User: The target is nicotinamide-nucleotide adenylyltransferase: MMRAFYIGRFQPYHFGHHAVITRIAEEVDELVIGIGSAQKSHEATDPFTAGERVLMLYNALENLPVRHYVLPIEDVRYNSIWVHHVASRTPRFDVVYSNNPLVIQLFREAGFCVKESPLYVRERYSGTEIRRRMIAGEKWEHLVPKPVAETIKDIDGITRLRNVSASDSNFSL

The starting design is a 70-residue minibinder: MSHLTPKQRDNVEWHIEVFAEAYEEKYGPGTAERAREVLYRLADQMSAQEFILALGGPEPEELEELERLV

Modelled complex:
């Protein structure tokens, strides 16, 4: 039994994430998917709640051929305890996939086997670019799986993103 | 696309239409059908997962790259 760990913010889940997850699923028996910064929502850089992101992933991964778990993981104050925090919120896992240098460093220092996640040539997949298109009224739906687009529509997510971006992107409660 | 479940077919067709609309917007009236023909042929030749990964958010100008997979 080989269980992998992969973490992203998924603001929103997009085809870049989907391609990576699909490739990981070919190499492992189970996949733990962490939703990072789970406490953040209704901000210009983090418009969607953890629950909304869980729903996006649940529906987008319906046909993934491996058992998978989608688990919200809130930020912690100190990077030095972050791996232990992740471990407290997740089942045991044997390998970590990431292309984030800090995630790679922290897990390697903790003694985990870490593989760099595969990259695909379509680098336009970024949460930042997708959110920019949403705000600007540019075409973005083709960059995400259909269930993700449906979830964003159902919650009136474009309006939310525009409103929170227009009021004050640096203000927090 | 007889190999797809109804839900898989709906998902695949949604992605075909989203691309075809973008293609017609860029290249003019009547061009969406060409894009659909390419993408339906692609969808007939692979699983739903393979199609979604191969399609994976191309811009309109990438249609010829996709056609080479058919």
């Amino acid at each position: 039994m080989m269980r992998a760990f992969y973490i992203g913010r998924f603001q929103p889940y997009h085809f870049g994430h989907h391609a990576v997850i699909t490739r990981i699923a070919e190499e492992v028996d189970e996949l733990v998917i962490g939703i990072g910064s789970a406490q953040k929502s209704h901000e210009a850089t983090d418009p969607f709640t953890a629950g909304e992101r869980v729903l996006m992933l649940y529906n987008a991964l319906e046909n993934l051929p491996v058992r998978h778990y989608v688990l919200p993981i809130e930020d912690v104050r100190y990077n030095s305890i972050w791996v232990h925090h992740v471990a407290s919120r997740t089942p045991r896992f044997d390998v970590v996939y990431s292309n984030n240098p800090l995630v790679i460093q922290l897990f390697r220092e903790a003694g985990f086997c870490v593989k760099e996640s595969p990259l695909y040539v379509r680098e336009r997949y970024s949460g930042t670019e997708i959110r920019r298109r949403m705000i600007a009224g540019e075409k973005w739906e083709h960059l995400v799986p259909k269930p993700v687009a449906e979830t964003i529509k159902d919650i009136d997510g474009i309006t939310r993103l525009r409103n929170v971006s227009a009021s004050d992107s640096n203000f927090s409660l | 696309m007889s190999h797809l479940t109804p839900k898989q077919r709906d998902n695949v067709e949604w992605h075909i239409e989203v691309f075809a609309e973008a293609y017609e917007e860029k290249y003019g009236p009547g061009t969406a059908e060409r894009a659909r023909e390419v993408l339906y042929r692609l969808a007939d030749q692979m699983s739903a997962q393979e199609f979604i990964l191969a399609l994976g958010g191309p811009e309109p100008e990438e249609l010829e790259e996709l056609e080479r997979l058919v």

Where does it sit?

Advisor: Its first helix lies along the target's Lys139 to Ala149 stretch, its third helix meets target Phe15 and Ala19, and the following loop reaches target Arg124, Tyr125, Arg133 and His142. All structures are computed, and every verdict on binding comes from a prediction, not a measurement.

User: Binder Ala54, in helix 3, has no steady contact with the target. What does Ala54→Tyr do?

Advisor: The design is a poorer predicted binder than the start. It cannot be placed reliably on the target, and the contacts don't explain why.

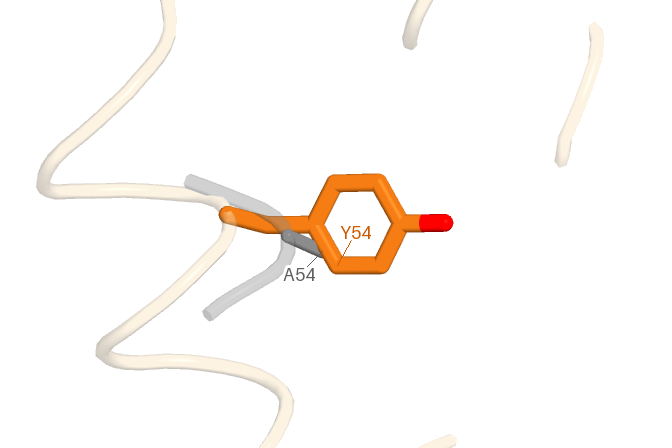
Ala54→Tyr overlaid on the earlier pose, with old side chains gray, new ones orange and target residues blue, though none is close enough to appear here. In every panel, a dashed line is a polar contact in that particular model; some don't hold up in repeat predictions, and the text doesn't count them.

User: In helix 1, Asn11 grazes target Lys146 and Ala22 rests against target Lys139. How about Asn11→Tyr with Ala22→Trp?

Advisor: Predicted affinity is far lower, and the pose is uncertain. Either large ring might crowd the helix off the target.

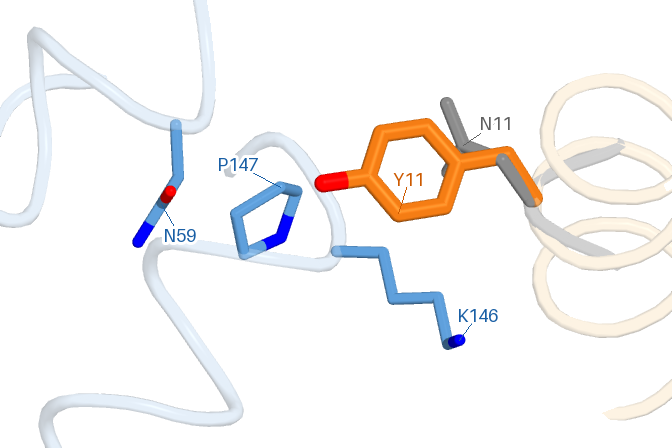
Asn11→Tyr overlaid on the earlier pose, near target Asn59, Lys146 and Pro147.

User: Binder Lys7, in helix 1, forms a salt bridge with target Glu62. What about Lys7→Glu?

Advisor: It is predicted to bind worse, with no dependable pose. Reversing the charge probably turns attraction to that glutamate into repulsion.

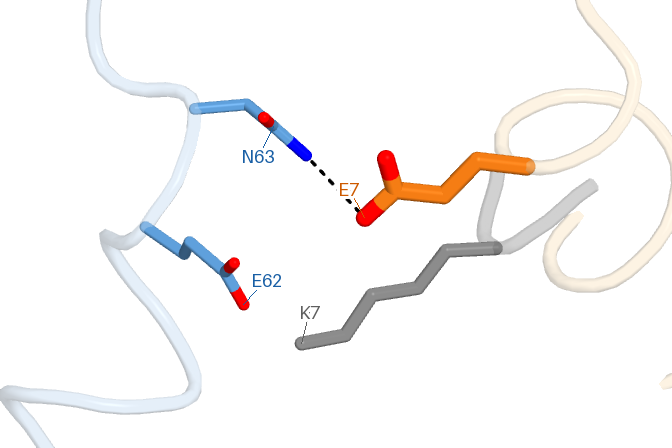
Lys7→Glu beside target Glu62 and Asn63.

User: One turn along, Asp10 pairs with target Lys146. And Asp10→Glu?

Advisor: That swap is expected to reduce affinity, and the placement becomes unclear. The charge is unchanged, so the extra methylene may put the carboxylate in a poorer position for the salt bridge.

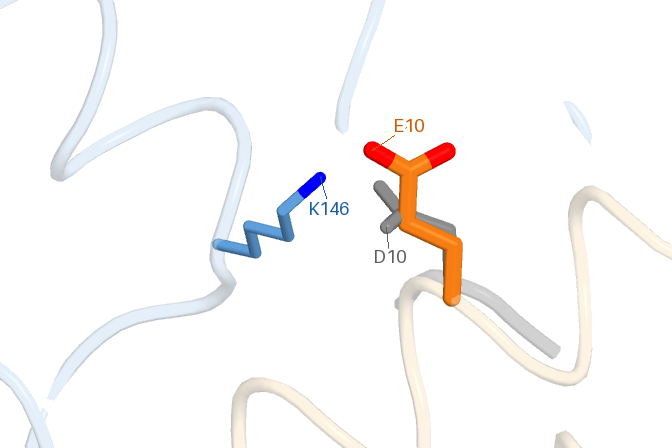
Asp10→Glu beside target Lys146.

User: What about Asn11→Ala, at the edge of target Lys146, with Ile52→Val, where helix 3 touches target Phe15?

Advisor: Predicted affinity is lower, with no trustworthy pose. Valine may cover the phenyl ring less well, though losing the asparagine could matter as much.

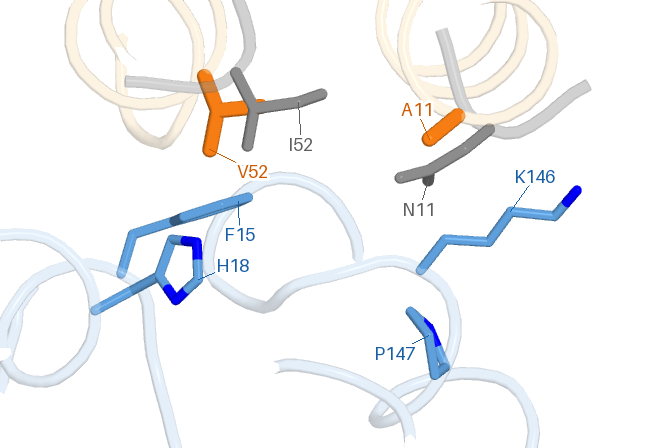
Ile52→Val and Asn11→Ala, with target Phe15, His18, Lys146 and Pro147.

User: Val18 in helix 1 lies against target His142, and Leu53 in helix 3 against target Ala19. How do Val18→Ile and Leu53→Ala fare together?

Advisor: They make a poorer predicted binder whose position is unresolved. Isoleucine could crowd the histidine, or alanine could give up useful hydrophobic contact; the pair cannot be separated.

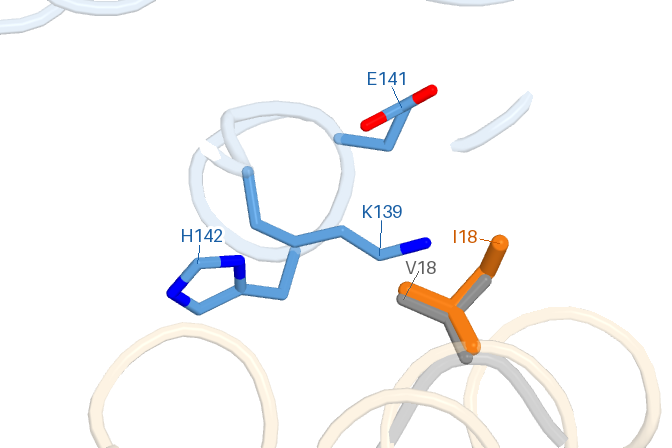
Val18→Ile near target Lys139, Glu141 and His142.

User: The backbone of Gly56, in the binder's loop, hydrogen-bonds to target Tyr125. What does Gly56→Ala do?

Advisor: Predicted affinity is about the same. The hydrogen bond survives and the new methyl touches target Phe15, so it seems to fit without adding much. The start remains the running best.

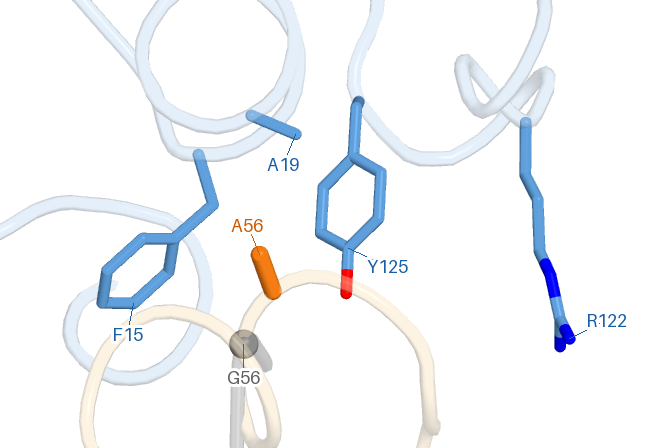
Gly56→Ala among target Phe15, Ala19, Arg122 and Tyr125.

User: What if Asn11, with its light touch on target Lys146, changes alone, as Asn11→Leu?

Advisor: The design is predicted to bind worse and has no clear pose. Tyrosine, alanine and leucine all lack the amide, which may matter, but only leucine is tested alone and the faint contact explains little.

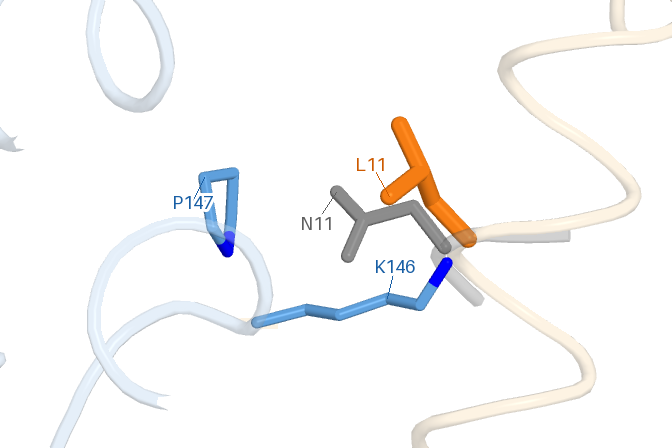
Asn11→Leu overlaid on the earlier pose, near target Lys146 and Pro147.

User: Back at Ala54, which stays clear of the target, what about Ala54→Arg?

Advisor: It is predicted to bind about as well as the running best. Arginine makes no lasting contact either. Since this long side chain is tolerated, size alone is unlikely to explain the tyrosine result.

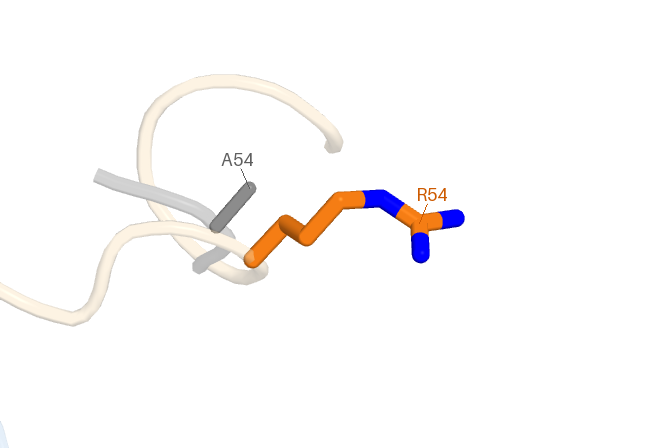
Ala54→Arg, with no target residue close enough to draw.

User: Ala22 touches target Lys139, and Gly56 bonds to target Tyr125 through its backbone. What comes of Ala22→Glu with Gly56→Lys?

Advisor: A much poorer predicted binder, with no reliable placement. Glutamate may be too big for position 22, or lysine may sit badly near the target's arginines.

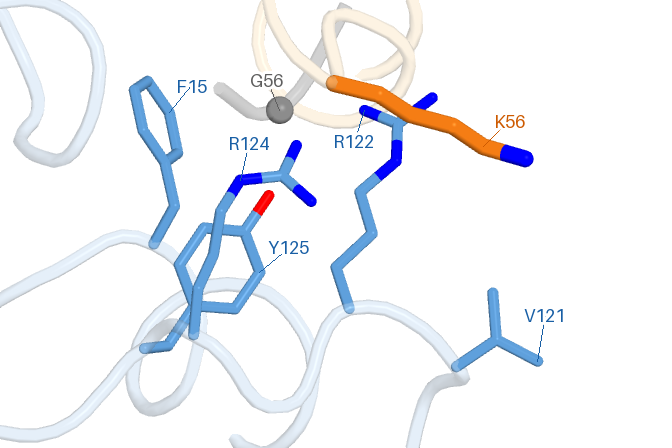
Gly56→Lys overlaid on the earlier pose, with target Phe15, Val121, Arg122, Arg124 and Tyr125.

User: His15, in helix 1, contacts target Phe15, Pro145 and Lys146, and hydrogen-bonds to that lysine's backbone. What about His15→Ile, plus Gly56→Glu beside target Tyr125?

Advisor: The pair is expected to reduce affinity, and the pose is in doubt. Isoleucine's side chain cannot make that hydrogen bond, though a glutamate too large for the loop could also be responsible.

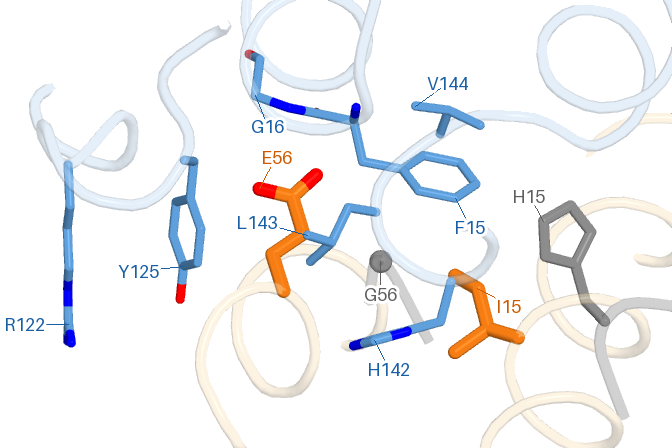
His15→Ile and Gly56→Glu, with target residues including Phe15, Arg122, Tyr125 and His142.

User: Val18 leans on target His142. How does Val18→Ala do?

Advisor: Predicted affinity is far higher, and this design becomes the running best. Ala18 touches both target Glu141 and His142. Binder Ala22 now reaches His142 too, and binder Glu25 hydrogen-bonds to the backbone of target Lys139. The smaller side chain probably lets helix 1 settle closer, which would also fit the earlier result with isoleucine.

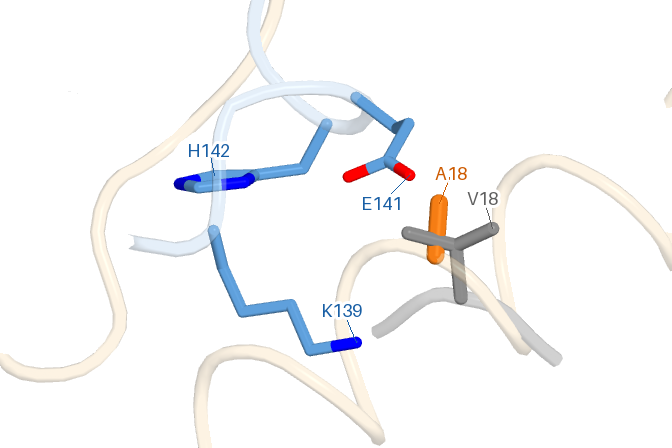
Val18→Ala near target Lys139, Glu141 and His142.

User: Glu25, in helix 1, now touches target Lys139 and bonds to its backbone. What about Glu25→Gln?

Advisor: It is predicted to bind better, so Gln25 joins Ala18 in the running best. Glutamine hydrogen-bonds to the backbones of target Gly137 and Lys139 and lies against Glu138 and Lys139. Elsewhere, the backbone of binder Gly57 gains a bond to target Tyr125. An amide can donate as well as accept hydrogen bonds, which likely suits this exposed backbone, and it brings no negative charge near Glu138.

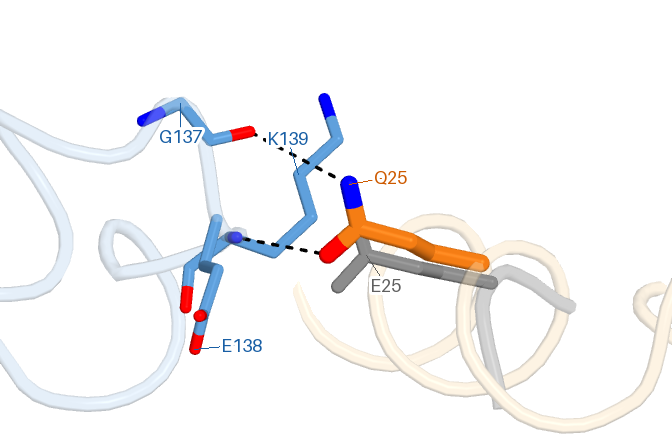
Glu25→Gln beside target Gly137, Glu138 and Lys139.

User: With Gln25 bonded to that target loop, what does Gln25→Met do?

Advisor: Predicted affinity is much lower. Methionine still touches target Lys139, but the backbone hydrogen bonds vanish and binder Ala18 loses target Glu141. A new salt bridge from binder Glu62 to target Arg122 does not compensate. The position seems to need a polar tip as well as length.

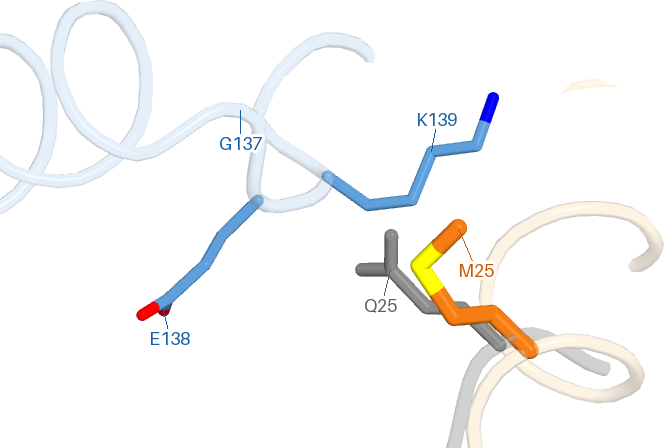
Gln25→Met beside target Gly137, Glu138 and Lys139.

User: Arg68, in helix 4, has no regular contact with the target. And Arg68→Ala?

Advisor: Predicted affinity is essentially unchanged, as might be expected when alanine also stays off the target. The running best keeps its arginine.

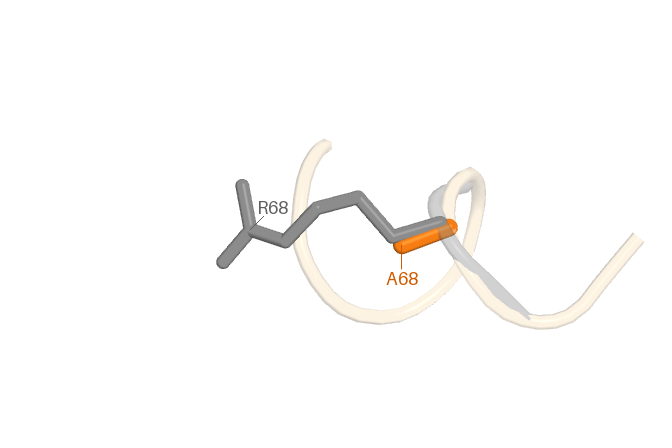
Arg68→Ala, with no target residue close enough to draw.

User: Gln49, in helix 3, also lacks a steady target contact. What about Gln49→Met?

Advisor: This design is predicted to bind far worse. Methionine only brushes target Asn63. Binder Gly57 trades its backbone bond to target Tyr125 for one to Arg124, and binder Glu62 pairs with target Arg122. The loop may be shifting unfavorably, but these contacts don't account for so large a drop.

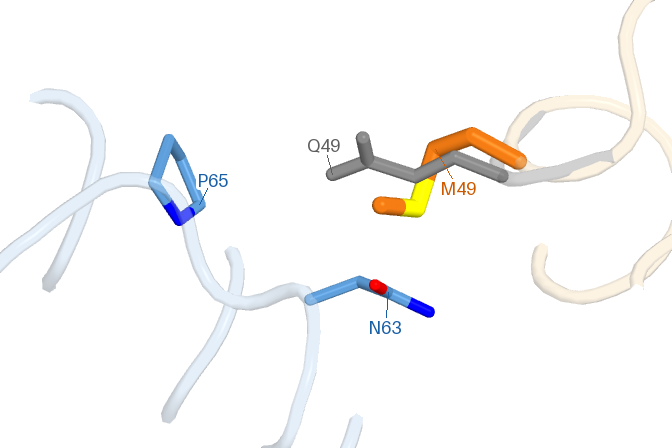
Gln49→Met near target Asn63 and Pro65.

User: Leu4, near the binder's N-terminus, makes no steady target contact, while Pro58 in the loop skims target Tyr125 and His142. What about Leu4→Tyr with Pro58→Ala?

Advisor: Together they are expected to enhance affinity greatly, giving a new running best. Tyr4 stays off the target, and Ala58 just grazes His142. Binder Gly57 gains a backbone-to-backbone hydrogen bond with target His142, while Gly56 loses its bond to Tyr125. Removing proline's ring may free the loop to make that exchange, but neither swap is tested alone.

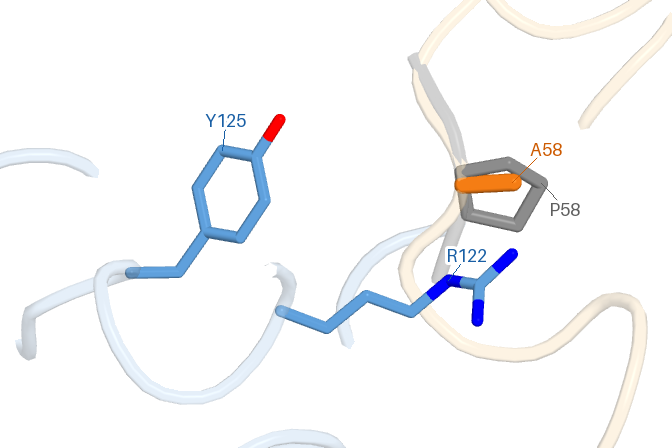
Pro58→Ala near target Arg122 and Tyr125.

User: Which design is best overall?

Advisor: That last one, a far better predicted binder than the start, with a confidently modelled interface. It carries Leu4→Tyr, Val18→Ala, Glu25→Gln and Pro58→Ala: MSHYTPKQRDNVEWHIEAFAEAYEQKYGPGTAERAREVLYRLADQMSAQEFILALGGAEPEELEELERLV

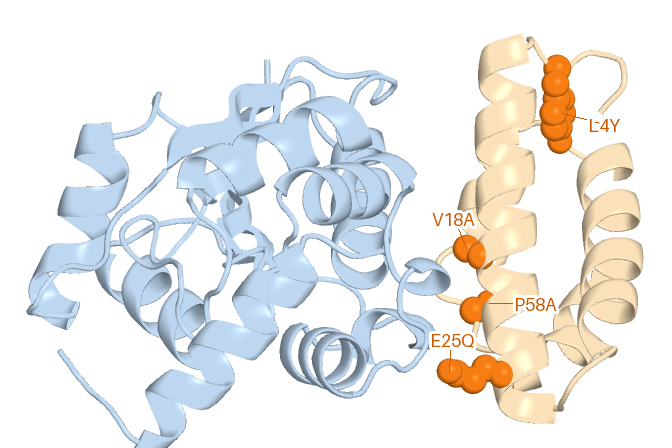
The final complex, with the target pale blue, the binder pale orange and the changed side chains as orange spheres.

User: So what does this target want from a binder?

Advisor: The predictions favor a first helix that lies close to the target. That means a positive charge at binder position 7 for target Glu62, and a short acid at 10 for target Lys146. Small alanines at 18 and 22 lie against target His142, and glutamine at 25 bonds to the backbone of target Lys139.

The final model also has binder Trp14 against target Glu141, Lys146 and Ala149, His15 bonded to the Lys146 backbone, and Glu21 paired with Lys139. The hydrophobic binder residues Ile52 and Leu53 cover target Phe15 and Thr22, respectively. In the binder's loop, Gly57 bonds to the His142 backbone and Glu59 pairs with target Arg133. None of these is tested singly.

The predictions argue against glutamate at binder positions 7 or 10, leucine at 11, valine in place of alanine at 18, methionine at 25 or 49, and tyrosine at 54. Larger residues at 22, and long charged ones at 56, also look unfavorable, though that evidence comes only from paired swaps.